# Tuning a minibinder against a Streptomyces DUF2771 protein

A proline on one of the target's strands offered a nonpolar ring amid glutamines, tyrosines and acidic side chains. It belonged to a DUF2771 domain-containing protein from Streptomyces, and an 84-residue minibinder was modelled against it. Every structure and binding outcome here came from computation, not experiment.

Target sequence: MTHTISRGKGSRTIRTAVAIGAATLGLVALSACEKPTPRATVTVGSDSVSTEAACYEDGATISQEKVLSCAEEETDTSITVDEGDLLRIGVDPEIAEEGWVLFLDGQPAVTDKIGKTYRSFSGDAFFRDGESKSAQLSIVEYDGSEYHGVWNFELKKASEG

Starting binder: GLEERREERLFERVFPRIVQQIRLLRRFLPDLSDPLFRKRVMRYAASLVARRASGLSPRRFEAFRRRMKARVRRFLKRFLAAQQ

Predicted complex (target, then binder):
Amino acid sequence: MTHTISRGKGSRTIRTAVAIGAATLGLVALSACEKPTPRATVTVGSDSVSTEAACYEDGATISQEKVLSCAEEETDTSITVDEGDLLRIGVDPEIAEEGWVLFLDGQPAVTDKIGKTYRSFSGDAFFRDGESKSAQLSIVEYDGSEYHGVWNFELKKASEG
Amino acid sequence: GLEERREERLFERVFPRIVQQIRLLRRFLPDLSDPLFRKRVMRYAASLVARRASGLSPRRFEAFRRRMKARVRRFLKRFLAAQQ
Repeated sequence: MTHTISRGKGSRTIRTAVAIGAATLGLVALSACEKPTPRATVTVGSDSVSTEAACYEDGATISQEKVLSCAEEETDTSITVDEGDLLRIGVDPEIAEEGWVLFLDGQPAVTDKIGKTYRSFSGDAFFRDGESKSAQLSIVEYDGSEYHGVWNFELKKASEG
Repeated sequence: GLEERREERLFERVFPRIVQQIRLLRRFLPDLSDPLFRKRVMRYAASLVARRASGLSPRRFEAFRRRMKARVRRFLKRFLAAQQ
């Protein structure tokens, strides 16, 4: 009866605090370091994929050099598209309020600023070379002079007939 | 021969695409330094060659790639000089 205080509290409390603290610190540290970003979505027919930004500094300006490197970062987010399909792009309101453009394979492709949350494109716009089986699409937040974020998608060309 | 004619037609299709991209990059990303601009152009050119000339044998591909690289460098040198 008298030994519970020194043994139970010290051993159990230390082990519980370490386990909870380690897990809590790990989760809190990851959450605090990975703030949610606005999202972008690509839709083809009934298929849809969405992602957070590859680069987004809480809406701050990103240099043109950084935008180029961000647009070339690999992504696991992919969707299959035929050249004859419509590819539909949706962006969170924060992205549309600033404006956005498209890069393809790390290079500017659609450079007229888009100020809407939604825009569709012909799928053949993304496979102009005819030989590629995939292309990387980047949605780039651009207000007409400065850049604020990059969202990457891998577009996979559907099998040829 | 026929192979050389086919490669020449391919070269004449690919090079203008690279020129178009050079002009687009300069217009849309005007704050890139000349070294970075050159690097991005050469990367684009290499990628386009890899996609469009992938049907060539390894030896012919390498020759095509080197020829395109030299041609793009000459154009790019003149292009950047004209903007001074």

The binder's first helix lay across that proline, target Pro108. The following loop met target Gln64 and Leu68, and the second helix reached target Glu72, Gln107 and Asp129. Each design was made from, and compared with, the best so far, called the parent sequence. Residues not labelled as the target's are the binder's.

## The polar contacts

The loop mutation D31Q was predicted to be harmless. Asp31 had hydrogen-bonded to target Gln64 through both backbone and side chain. Gln31 kept the backbone bond and stayed against that residue, so the side-chain bond appeared dispensable. The parent sequence was retained.

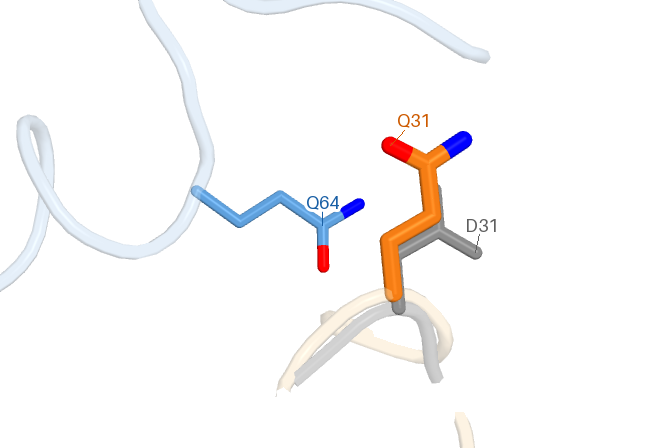
D31Q beside target Gln64, with the old side chain gray, the new one orange and target residues blue. Only one of the repeated predictions is pictured each time, with dashes for its possible hydrogen bonds; the text follows the consensus of the predictions, so the two can differ.

With P30A in the loop and R51E and R52N in the second helix, predicted binding was far weaker. Pro30 had only grazed target Gln64, but both arginines had formed salt bridges with target Asp129, and Arg51 had hydrogen-bonded to target Ser132. The design could not be placed reliably. Bringing an acid toward an acid while removing positive charges was a plausible cause.

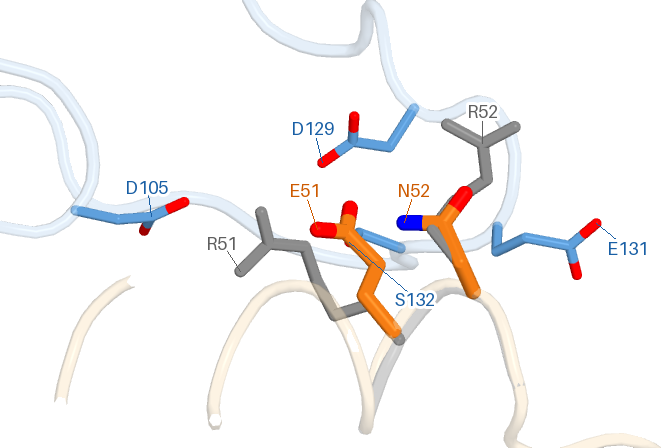
R51E and R52N, laid onto the earlier pose, near target Asp129, Glu131 and Ser132.

Predicted binding was essentially unchanged by Q21N in the first helix. The shorter amide kept the hydrogen bond to target Gln107 but lost the one to the backbone of target Pro108, apparently at little cost. It was not adopted.

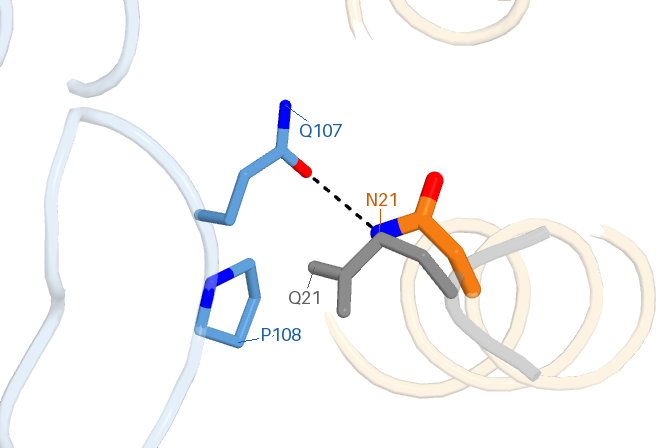
Q21N beside target Gln107 and Pro108.

## The first helix and position 40

Q21H and F28Y, both in the first helix, were predicted to diminish binding. Phe28 had nestled among target Val101, Phe103, Pro108, Thr111, Tyr142 and Tyr147. The pose changed, leaving Tyr28 against target Gln64 and Leu68, and His21 hydrogen-bonded to target Glu72. The added hydroxyl may have suited the largely nonpolar patch poorly, though His21 could also have driven the shift.

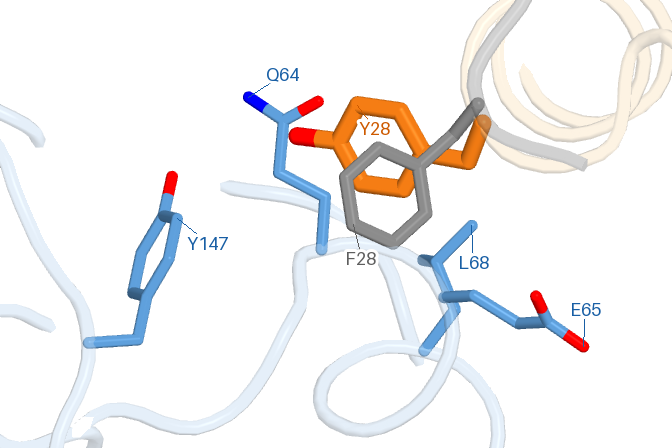
F28Y, with the old binder laid onto the new pose, near target Gln64, Leu68 and Tyr147.

Predicted affinity was lower for R17F and L25F in the first helix with R40I in the second. Arg17 and Arg40 had formed salt bridges with target Asp129 and Glu72, respectively, and Leu25 had touched target Pro108. Nonpolar replacements could not supply those charge pairs, but no dependable pose emerged to show which mutation mattered.

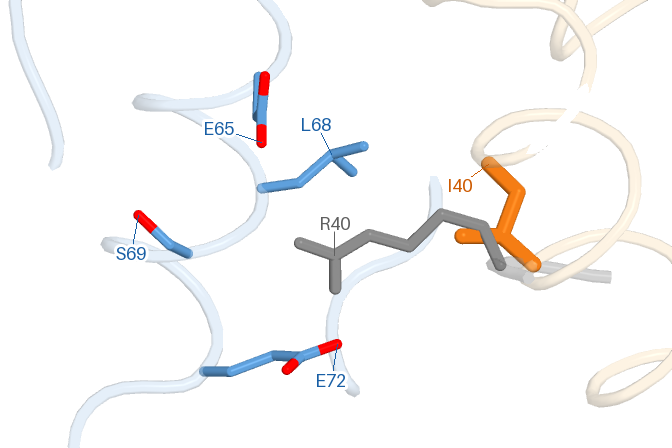
R40I near target Leu68 and Glu72.

R5L, early in the first helix, and R40H were together predicted to boost binding greatly. Position 5 made no lasting target contact before or after. His40 gave up the salt bridge to target Glu72, stayed against target Leu68, and hydrogen-bonded to target Gln107 and the backbone of target Gly106. A compact ring able to both pack and hydrogen-bond was the likelier explanation, although it was not tested alone. This design became the parent sequence.

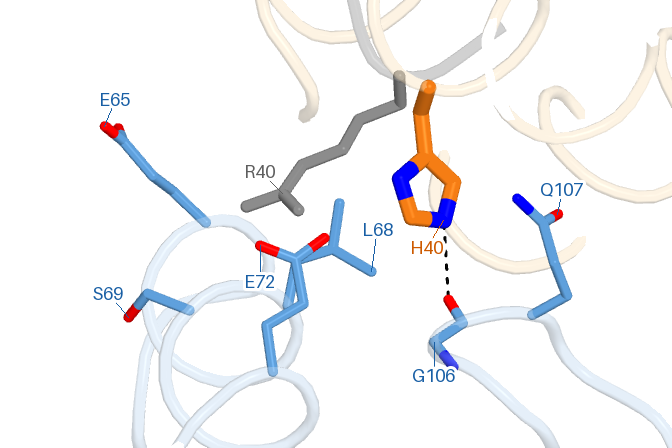
R40H among target Leu68, Glu72, Gly106 and Gln107.

## Both helices and the connecting loop

Predicted binding was sharply reduced by L24Y in the first helix and R43W in the second. Leu24 had just brushed target Pro108 and Thr111, while Arg43 had paired with target Glu72. The binder's position became uncertain, perhaps because of the lost salt bridge or the added aromatic bulk.

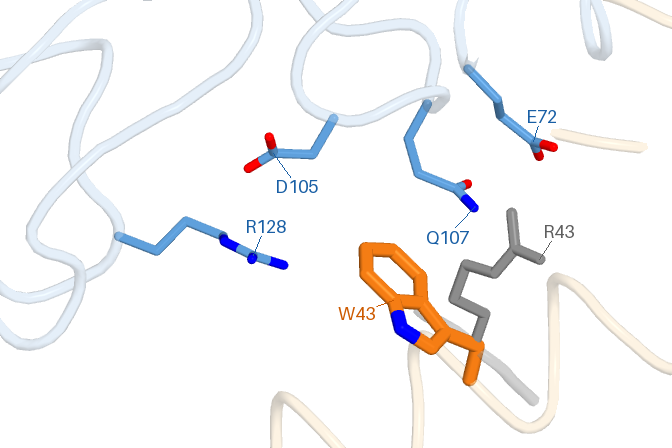
R43W near target Glu72, Asp105 and Gln107.

R17Q with the reversion H40R was predicted to be harmful. Neither residue at position 17 held a steady contact in this comparison. Arg40 recovered its salt bridge to target Glu72 but gave up the hydrogen bonds to target Gly106 and Gln107, and Arg52 lost its bridge to target Asp129. Since Leu5 was still present, this strengthened the case for His40.

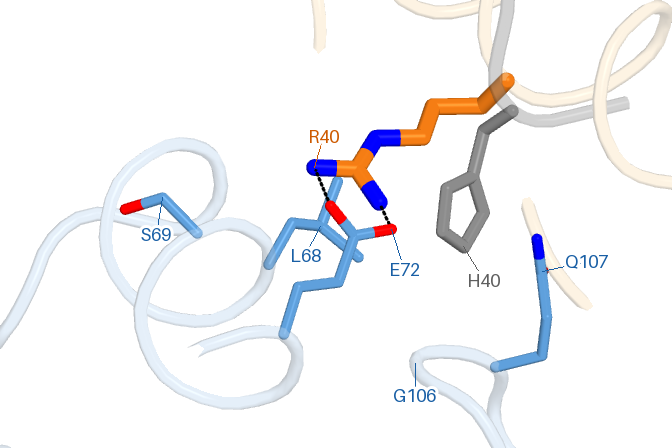
H40R among target Leu68, Glu72, Gly106 and Gln107.

For D31T in the loop with L36R and R51M in the second helix, predicted affinity was much lower. Asp31 had contacted target Gln64, Leu36 had leaned on target Glu65, and Arg51 had rested against target Asp129. No trustworthy pose remained. Losing positive charge beside an acidic residue was one possible reason.

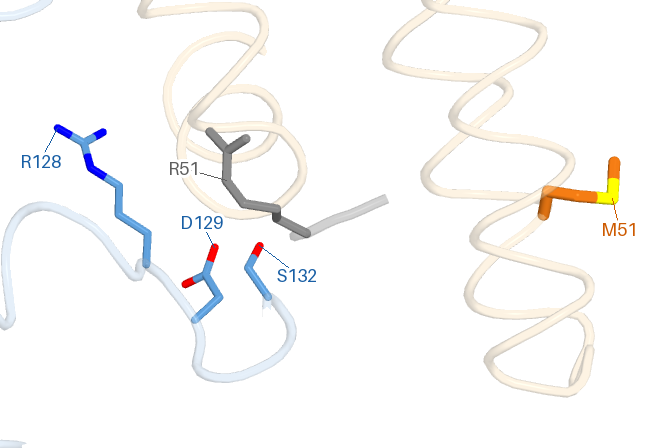
R51M, laid onto the earlier pose, near target Arg128, Asp129 and Ser132.

D31K, alone in the loop, was predicted to be helpful. Lys31 kept the packing and backbone hydrogen bond with target Gln64, while Leu32 gained contact with target Glu65. Neutral glutamine had made no difference earlier, so a positive charge may have suited this acidic target helix, although no salt bridge appeared. The mutation joined the parent sequence.

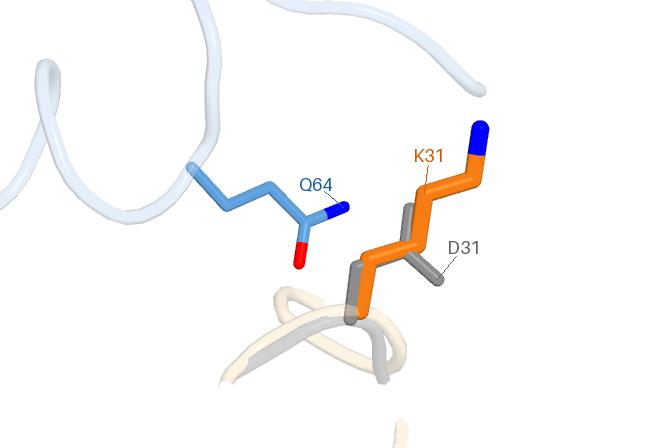
D31K beside target Gln64.

## Around target Pro108, Gln107 and Leu68

Predicted binding was stronger with R17E, L25M and F28M, all in the first helix. Met25 reached target Gln107 as well as Pro108. Met28 kept the parent's contacts with target Thr111, Tyr142 and Tyr147 and added target Val101 and Pro108. Meanwhile, Glu17 lost a salt bridge to target Asp129 that Arg17 had made in this parent, and Gln21 lost its bond to target Gln107. Flexible methionines may have followed the surface more closely, but no mutation was isolated. All three were carried forward.

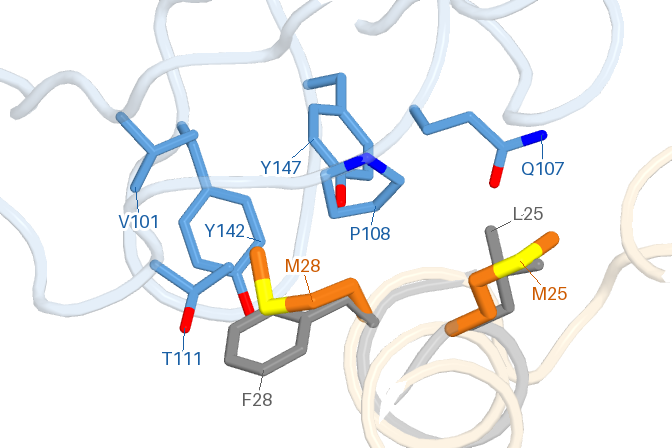
F28M and L25M against target Val101, Gln107, Pro108, Thr111, Tyr142 and Tyr147.

L32F in the loop, with Y44Q and R51M in the second helix, was predicted to be very harmful. Leu32 had fitted against target Gln64, Glu65 and Leu68, Tyr44 against target Gln107, and Arg51 against target Asp129. The model could not settle on a pose. Every replacement of Arg51 had now accompanied a large predicted loss, though always alongside other mutations.

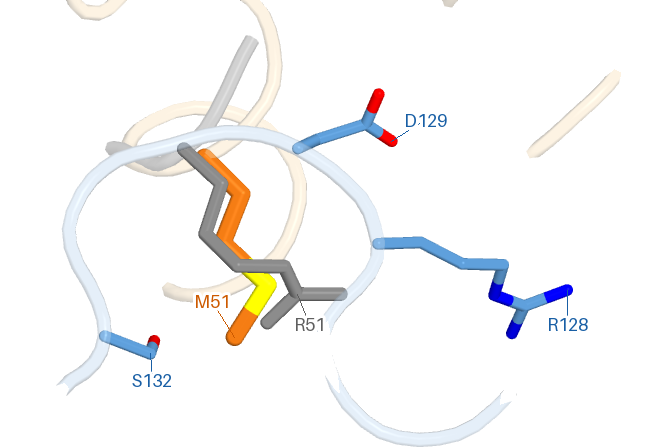
R51M, laid onto the earlier pose, beside target Arg128, Asp129 and Ser132.

With L24F in the first helix, L29F in the loop and R52Q in the second helix, predicted affinity was far lower. Phe29 kept leucine's contacts and added target Phe103. However, Phe24 left target Pro108 and Thr111, Gln52 lost the salt bridge to target Asp129, and both methionines shed contacts. The larger rings may have disturbed the first helix's fit.

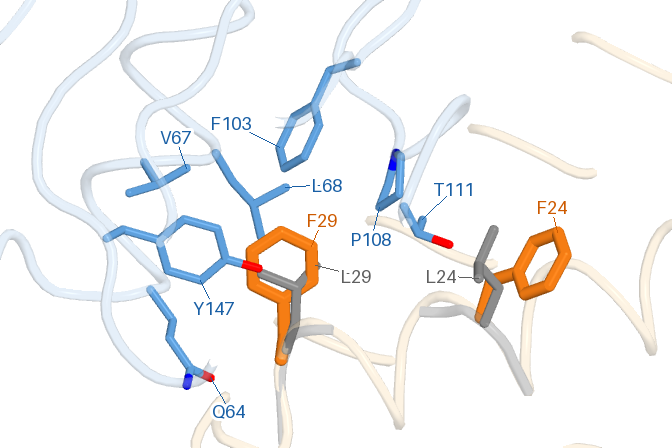
L29F and L24F near target Leu68, Phe103, Pro108, Thr111 and Tyr147.

The pair L24R and L29A was predicted to diminish binding. Arg24 still lay against target Pro108 and Thr111, but Ala29 touched only target Gln64, whereas leucine had also reached target Leu68, Pro108 and Tyr147. That lost nonpolar packing seemed the likelier cause.

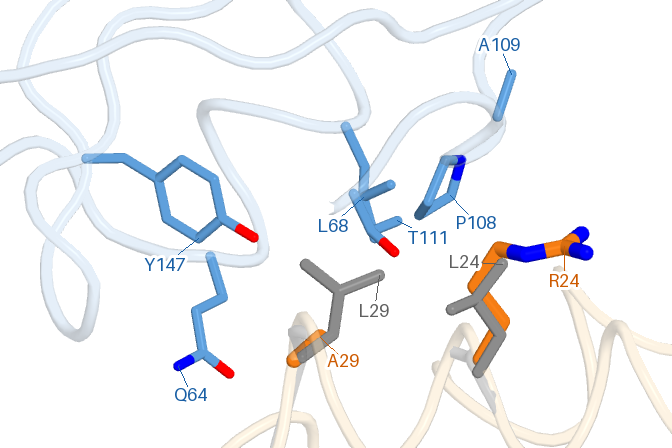
L29A and L24R near target Gln64, Leu68, Pro108, Thr111 and Tyr147.

Predicted binding was reduced by L32Y in the loop with L36A and H40N in the second helix. Tyr32 preserved leucine's contacts, but Ala36 no longer reached target Glu65. Asn40 hydrogen-bonded to target Gln107 without covering target Leu68, and Tyr44 lost its packing against target Gln107. A new hydrogen bond from Arg27 to target Thr111 apparently could not offset the thinner packing.

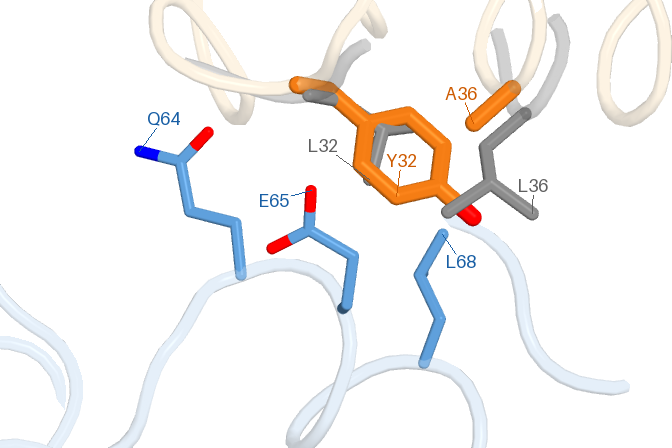
L32Y and L36A beside target Gln64, Glu65 and Leu68.

## Both helices and their edges

Q21D in the first helix, with R43K and Y44F in the second, left predicted binding much weaker. Gln21 had hydrogen-bonded to the backbone of target Pro108, Arg43 had bridged to target Glu72, and Tyr44 had covered target Gln107. The resulting pose was unreliable. Since asparagine had been tolerated at position 21, aspartate's charge was a suspect, but the two conservative mutations could not be cleared.

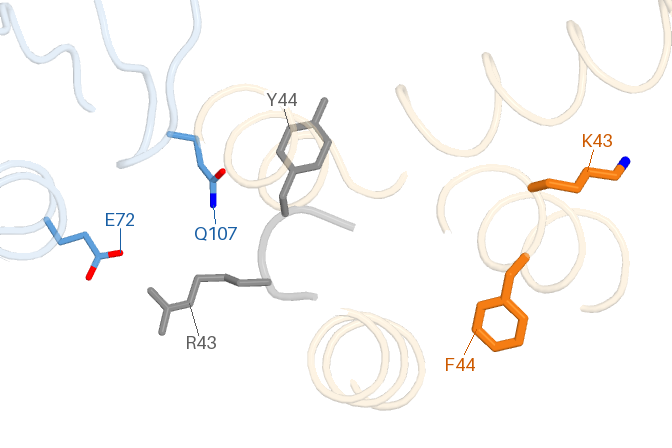
Y44F and R43K, laid onto the earlier pose, near target Glu72 and Gln107.

M28S in the first helix, K31F in the loop and Y44W in the second helix were predicted to diminish binding severely. No convincing pose was found. Serine was probably too small and polar to replace Met28 against target Val101, Pro108 and Tyr142. The new rings facing target Gln64 and Gln107 may also have contributed.

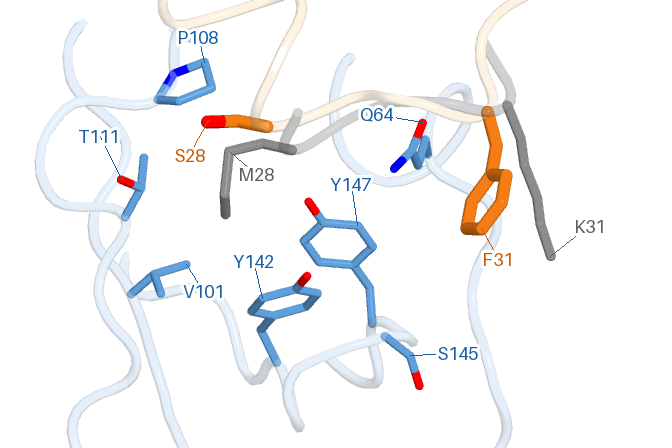
M28S and K31F near target Gln64, Val101, Pro108, Tyr142 and Tyr147.

Q20E in the first helix left predicted binding about the same. Neither glutamine nor glutamate engaged the target consistently, which probably explained why the added charge was tolerated. The parent sequence stood.

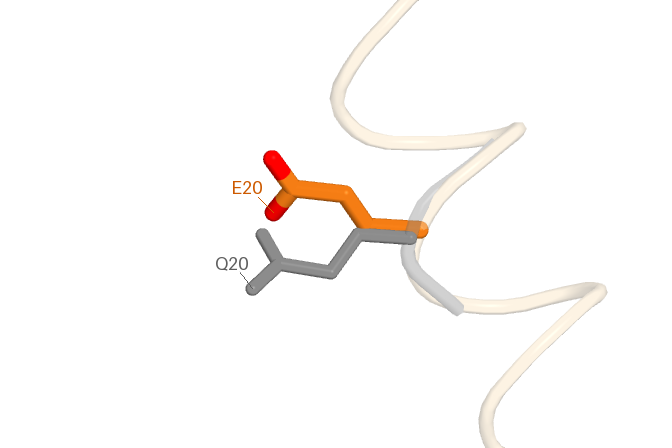
Q20E, with no target residue close enough to be drawn.

## The whole interface

The best design carried R5L, R17E, L25M, F28M, D31K and R40H. Its predicted binding was far stronger than that of the starting binder, and its interface was modelled with confidence.

Final binder: GLEELREERLFERVFPEIVQQIRLMRRMLPKLSDPLFRKHVMRYAASLVARRASGLSPRRFEAFRRRMKARVRRFLKRFLAAQQ

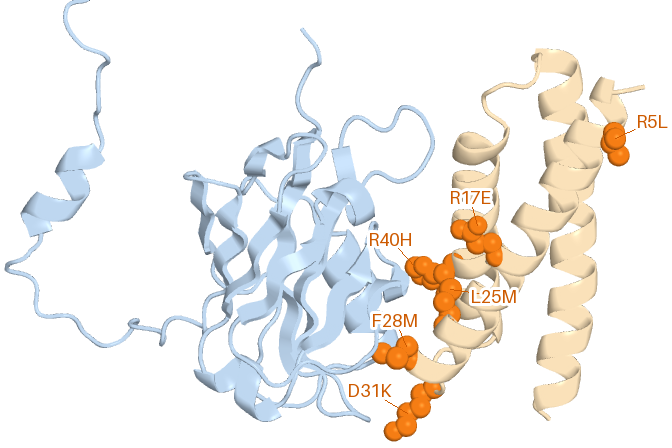
The final complex, with the target pale blue, the binder pale orange and side chains that differ from the start as orange spheres.

The predictions favored nonpolar, non-aromatic side chains around target Pro108: leucine at binder positions 24 and 29, and methionine at 25 and 28. Along the target's helix, they favored Leu32 and Leu36 for packing and a lysine at 31. Histidine suited position 40, touching both target Leu68 and Gln107, with Tyr44 and the amide of Gln21 nearby. Arg43 supplied positive charge toward target Glu72, as did Arg51 and Arg52 toward target Asp129.

The predictions disfavored designs that shrank positions 28, 29 or 36, put aromatic rings at 24, placed an acid at 21, or replaced Arg43, Arg51 or Arg52. Because those mutations came in combinations, each was a reason for caution and not a proven individual effect.